# A minibinder against a DUF771 domain-containing protein

Target sequence: MQALKVAAVPMHVKNMDKYVLVDKEAYNKLLDQTTHGRTWIMDDLRIWCGDKSIKWIKENILENPKYSRQIGRMEQQGQIIHKGRGSAWKFKASVMADFLESHWEELPW

Starting binder sequence: SNSELYRAGALALFVAVNMLRNGVYNSEKDKEELESLIKEIKKAIKKGDEKGLEKAVERGISLIIKIPQ

Modelled complex:
């Protein structure tokens, strides 16, 4: 059974009795379609992170002292919007996705 | 690697959830497959079940591409 040994590089195949690799181009299109030009709310970011809780998002990313400079810059640039306690969060999706990609191995998934 | 698998799983989950919420499916069978996929991915992530997540991602990407957008 080759499914467990095949790299995660996407590739489209016709035959489903082998490990199915998603075409790298198709995967990248999906990634772009979900991030380019889009605004996320907290629920979107939670699900993007693999159904993590709001608490997880705040503690590990938004309110984590390790990232406070980067988060602050994103707020100054209008890429993260939170107008005060109790207000909705808004995120520029592509910026948040890039941030998560850059720090992926540091986060406690 | 595990991180690439998790990324693919999270992407598949995100797309499936949004397809379901926006009614992007052409049959009750496709709707049920999306619901099943969502449950399967969430379960695998929660349990740290790498093999289960790998299978769910393979099925999930194929399903997402198959359903007309």
């Amino acid at each position: 059974m080759q499914a467990l040994k095949v790299a995660a590089v996407p590739m489209h195949v016709k035959n489903m009795d082998k490990y199915v690799l998603v075409d790298k181009e198709a995967y990248n299109k999906l990634l772009d379609q979900t991030t380019h030009g889009r605004t996320w709310i907290m629920d979107d970011l939670r699900i993007w992170c693999g159904d993590k809780s709001i608490k997880w998002i705040k503690e590990n990313i938004l309110e984590n002292p390790k990232y406070s400079r980067q988060i602050g810059r994103m707020e100054q640039q209008g890429q993260i919007i939170h107008k005060g306690r109790g207000s909705a969060w808004k995120f520029k999706a592509s910026v948040m996705a890039d941030f998560l990609e850059s720090h992926w191995e540091e986060l406690p998934w | 690697s595990n991180s690439e698998l998790y990324r693919a799983g999270a992407l598949a989950l995100f797309v499936a959830v949004n397809m379901l919420r926006n009614g992007v499916y052409n049959s009750e069978k496709d709707k049920e497959e999306l619901e099943s996929l969502i449950k399967e991915i969430k379960k695998a992530i929660k349990k740290g079940d790498e093999k289960g997540l790998e299978k769910a991602v393979e099925r999930g990407i194929s399903l997402i591409i198959k359903i007309p957008q």

All structures and effects on binding described here were predicted computationally, not measured in a laboratory.

## Helix 1 and the surface around target Trp48

The first variant combined Ala8→Leu and Leu13→Ile, and ranked far below the starting template. Binder Ala8 had only grazed target Tyr27, while Leu13 had rested against target Ile47 and Gly50. No reliable binding arrangement emerged, so neither swap could be singled out.

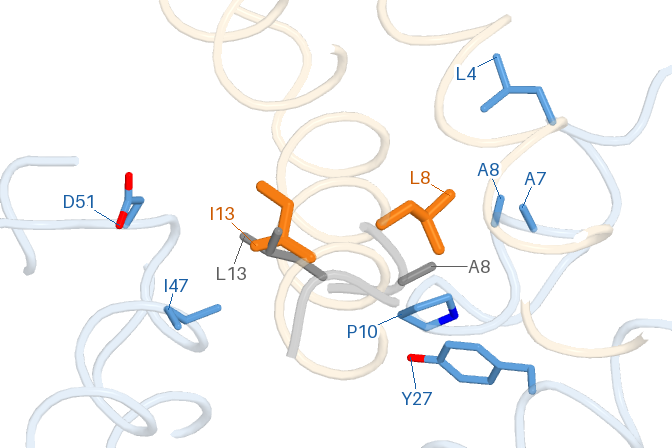
Ala8→Leu and Leu13→Ile near target Tyr27 and Ile47, with old side chains gray, new ones orange and target residues blue. In every panel, a dashed line is a polar contact in that particular model; the text follows the consensus of the predictions, so the two can differ.

Phe14→Asn with Glu58→Ala also underperformed badly in silico. Binder Phe14 had sat among target Thr34, Trp40, Asp44, Ile47 and Trp48, whereas Glu58 had touched only target Val20. The complex could not be modelled with confidence, but losing a large ring from a mostly hydrophobic site seemed the likelier cause.

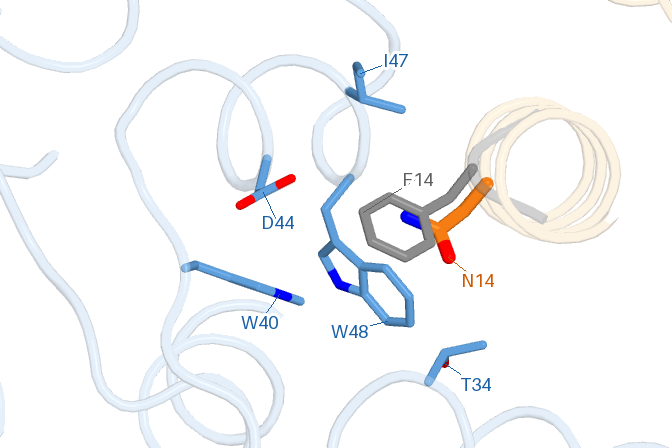
Phe14→Asn among target Thr34, Trp40, Asp44, Ile47 and Trp48.

Leu11→Arg outperformed the template in silico and replaced it. The leucine had contacted target Tyr27, Leu30, Leu31 and Trp48. Arginine kept Leu31 and Trp48 and added a hydrogen bond to the Trp48 backbone, probably because it offers both a greasy stem and a polar tip. The binder also shifted, losing its contact with target Val20 but gaining hydrogen bonds from Ser3, Tyr6 and Ala12 to target Trp104, Gly50 and Tyr27, respectively.

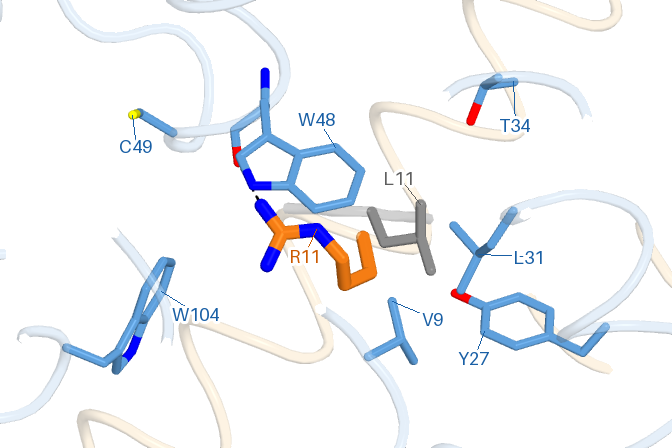
Leu11→Arg beside target Tyr27, Leu31 and Trp48.

## The Cys49–Gly50 loop and the helix 3 flank

Ala10→His with Ile45→His ranked much lower. Binder Ala10 had lightly touched target residues 47–50, and histidine now pressed against Cys49, Gly50, Trp104 and Trp109. His45 lost the isoleucine's contact with target Gly50, and the binder moved, breaking the hydrogen bonds from its Ser3 to target Trp104 and its Tyr6 to target Cys49. Crowding at position 10 was plausible, though either swap could have been responsible.

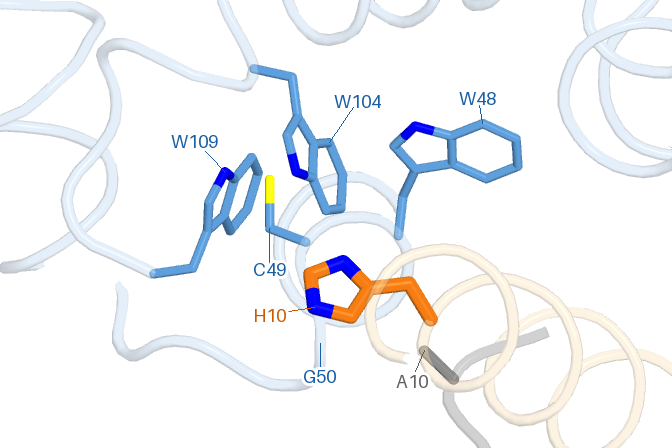
Ala10→His beside target Cys49, Gly50, Trp104 and Trp109.

Tyr6→Leu with Ile65→Asn left the ranking about unchanged. Binder Leu6 still lay against target Trp104 and Trp109, but gave up the tyrosine's hydrogen bonds to the target's Cys49 and Gly50 backbone. Asn65 lost the isoleucine's packing against target Asp23 and Ala26. These contacts appeared dispensable, unless a new salt bridge from binder Arg7 to target Glu105 compensated.

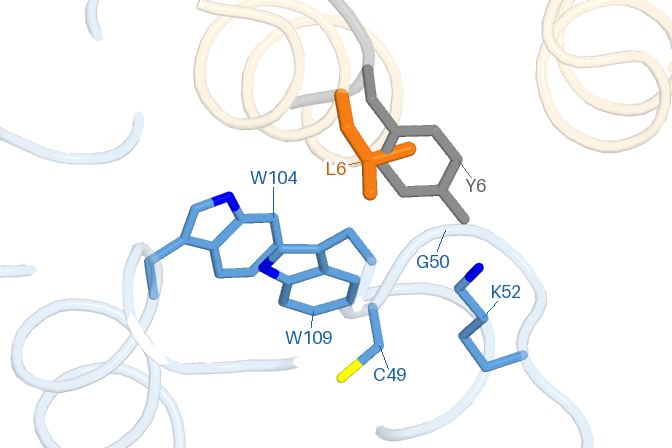
Tyr6→Leu near target Cys49, Gly50, Trp104 and Trp109.

Ile65→Leu ranked level with the template, which stayed in place. The leucine kept target Asp23 and Ala26 and also reached Tyr27, with no evident benefit.

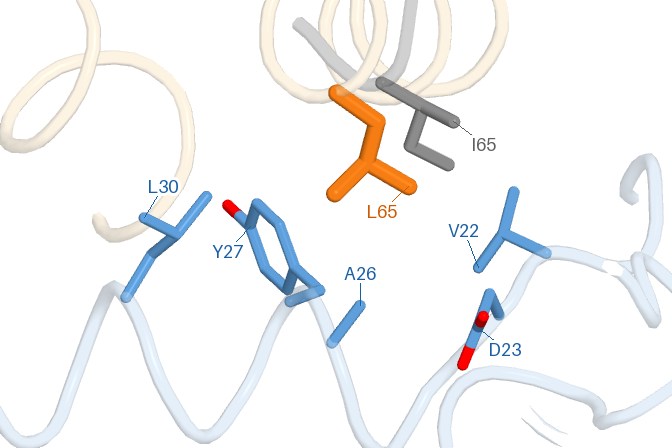
Ile65→Leu against target Asp23, Ala26 and Tyr27.

Pairing Arg11→Met with Leu13→Val gave a far lower ranking, and no dependable model of the complex. Methionine could not offer the arginine's hydrogen bond to target Trp48, though the starting design had docked without it. Suspicion therefore also fell on binder position 13, facing target Ile47 and Gly50. Both replacements tried there were β-branched, a shape less comfortable in helices, but neither was tested alone.

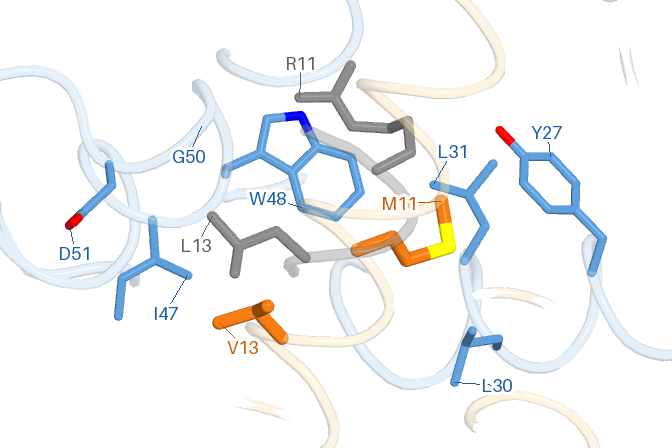
Arg11→Met and Leu13→Val near target Leu31, Ile47, Trp48 and Gly50.

Ile64→Ala made little difference in silico. The isoleucine had leaned on target Tyr27, while alanine only brushed Tyr27 and Leu30, suggesting that this contact contributed little.

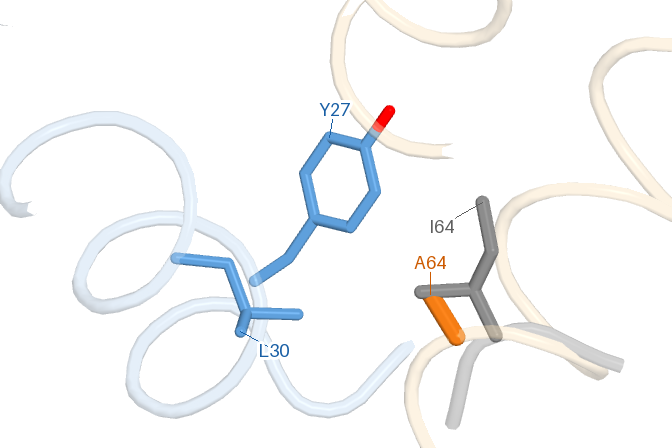
Ile64→Ala beside target Tyr27 and Leu30.

The variant carrying Ala10→Val and Gln69→Leu underperformed by a wide margin in silico. Valine pushed against target Cys49 and Gly50, and binder Tyr6 lost its packing on both. At the binder's tail, position 69 traded target Leu30 for Val6. As with histidine, position 10 seemed short of room, although the second swap left this uncertain.

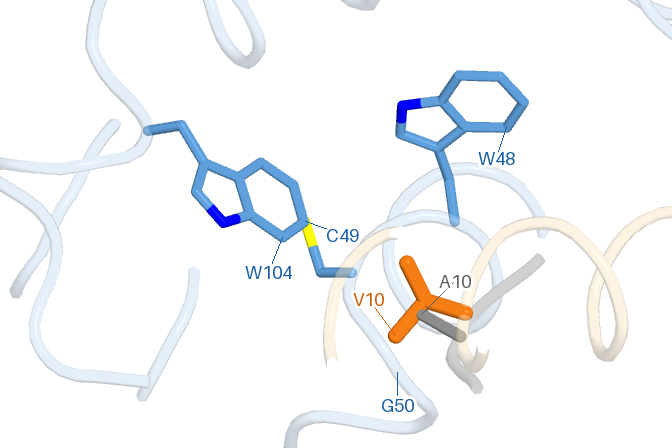
Ala10→Val against target Cys49 and Gly50.

## The binder's ends and the Tyr27 face

Glu4→Arg with Tyr6→Lys ranked about the same as the template. Binder Glu4 had been close to the like-charged target Glu105, and arginine removed that pairing while scarcely reaching target Asp17. Of the tyrosine's partners, Lys6 retained only target Trp109. The swaps may have offset each other, but tyrosine again looked replaceable.

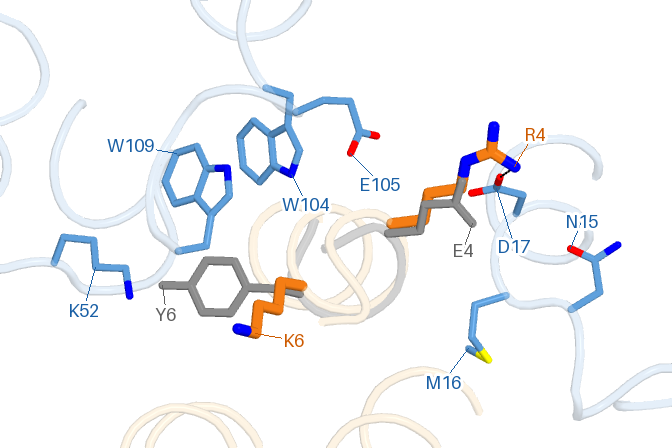
Glu4→Arg and Tyr6→Lys near target Asp17, Trp104, Glu105 and Trp109.

The ranking also held steady with Ile61→Val and Gln69→Leu. The shorter Val61 lost the isoleucine's contacts with target Tyr19 and Tyr27, while Leu69 lay on target Leu30 as glutamine had. Since Leu69 was tolerated here, Val10 became the likelier cause of the earlier drop.

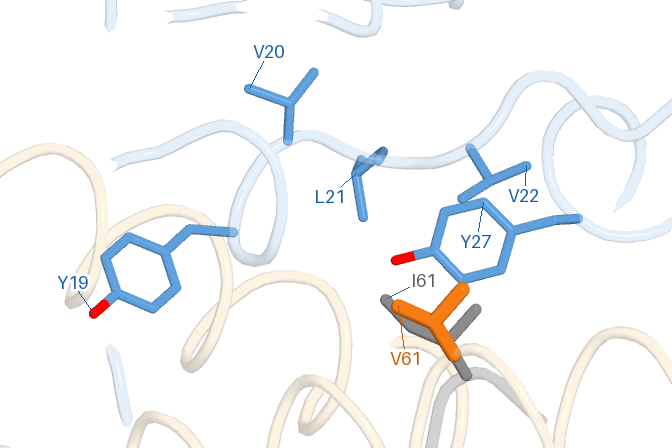
Ile61→Val near target Tyr19 and Tyr27.

Ala12→Val ranked neither clearly higher nor lower. The alanine's backbone had hydrogen-bonded to target Tyr27, and valine kept no consistent contact, so that bond appeared to matter little.

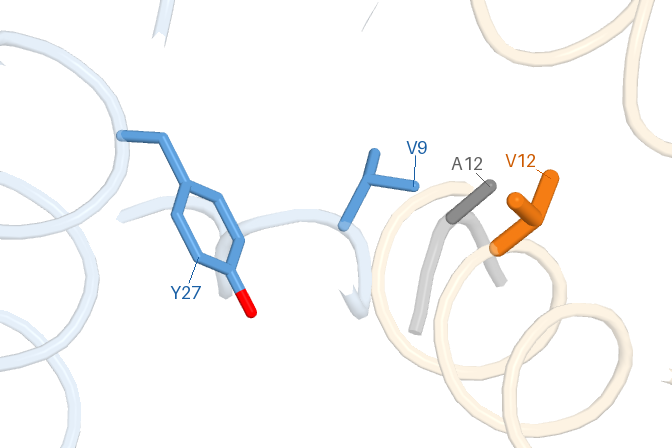
Ala12→Val near target Val9 and Tyr27.

With Gln69→Trp, the variant again matched the template in silico. Tryptophan rested on target Leu30, like the glutamine, and its larger ring found no additional partner.

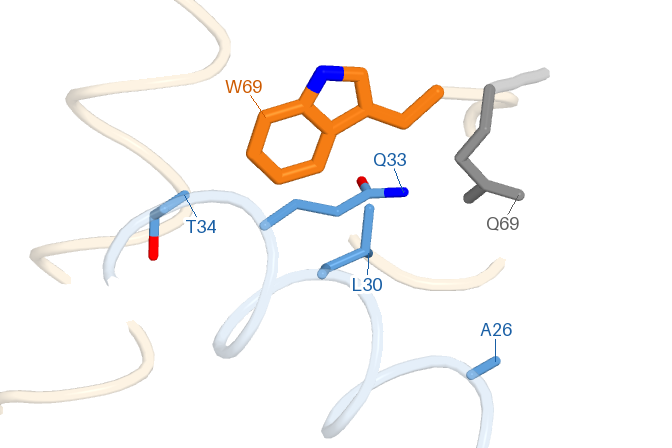
Gln69→Trp beside target Leu30.

Tyr6→His with Val15→Leu ranked higher and became the template. Histidine kept the hydrogen bond to the target's Cys49 backbone and the packing against Trp104 and Trp109, but let go of Gly50. Leu15 extended the valine's contacts with target Leu30 and Leu31 to include Tyr27. Elsewhere, binder Arg7 paired with target Glu105, and binder Ile65 reached target Tyr27. Fuller hydrophobic packing at position 15 could explain the gain, but neither swap was isolated.

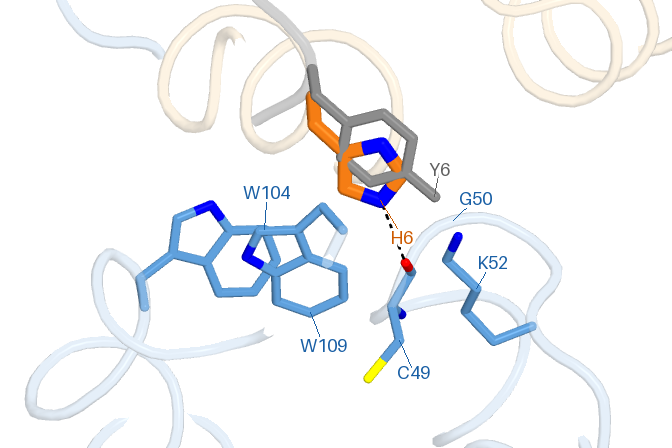
Tyr6→His beside target Cys49, Trp104 and Trp109.

## The Met16 patch and the Trp40 pocket

Glu54→Phe performed on a par with the new template in silico. The glutamate had just skimmed target Met16, and phenylalanine settled against Val13 and Met16. The ranking did not reward this added packing.

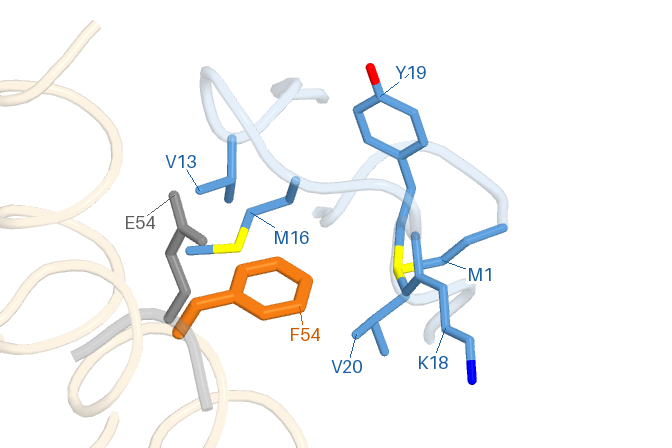
Glu54→Phe against target Val13 and Met16.

Phe14→Tyr left the ranking essentially where it was. The ring retained target Thr34, Trp40, Ile47 and Trp48, exchanged Asp44 for Thr35, and gained hydrogen bonds to Arg38, Trp40 and the Thr34 backbone. Binder Ile65 meanwhile lost target Asp23. The new bonds may only have repaid the cost of taking a hydroxyl out of water.

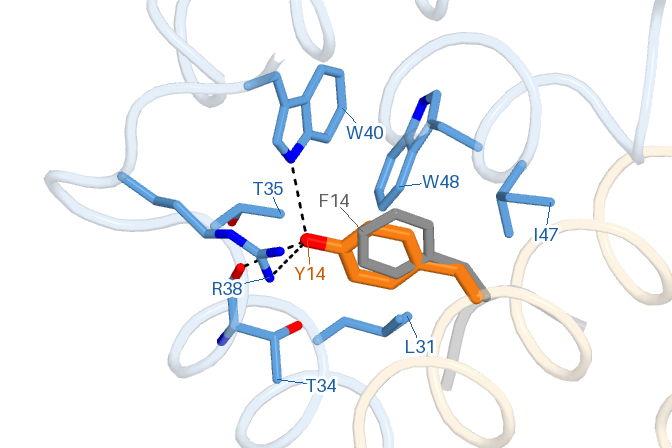
Phe14→Tyr among target Thr34, Thr35, Arg38, Trp40, Ile47 and Trp48.

## What the target wants

The best design carried Tyr6→His, Leu11→Arg and Val15→Leu. It outperformed the starting binder in silico, with a confidently predicted interface.

Final sequence: SNSELHRAGARALFLAVNMLRNGVYNSEKDKEELESLIKEIKKAIKKGDEKGLEKAVERGISLIIKIPQ

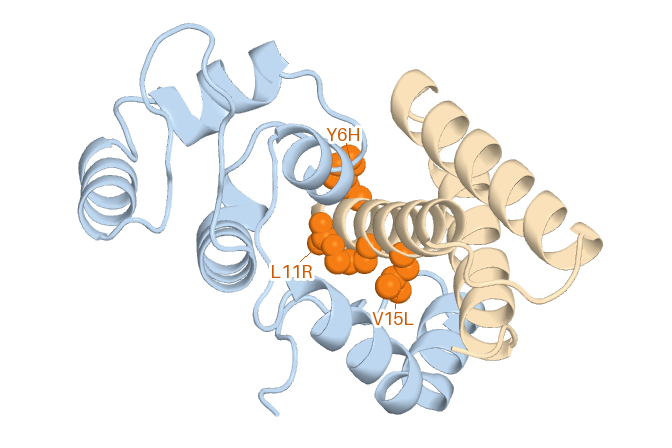
The final complex, with the target pale blue, the binder pale orange and side chains that differ from the start shown as orange spheres.

The predictions favored an interface carried by binder helix 1. Arginine at position 11, the only swap to improve the ranking alone, lay against target Leu31 and Trp48, bonded to the Trp48 backbone and, in the final model, paired with Glu101. Position 14 suited an aromatic ring, phenylalanine or tyrosine, beside target Trp40, Ile47 and Trp48. Leu15 against target Tyr27, Leu30 and Leu31 was favored together with His6, although position 6 accepted varied side chains. Binder Arg7 and Arg21 formed salt bridges with target Glu101/Glu105 and Asp43, respectively, but were never varied.

The predictions argued against enlarging Ala10, replacing Leu13 with a β-branched residue, or putting a small polar residue at position 14, though each warning came from paired swaps. On helix 3 and the tail, positions 54, 61, 64, 65 and 69 tolerated change, and extra hydrophobic contact there brought no predicted gain in binding.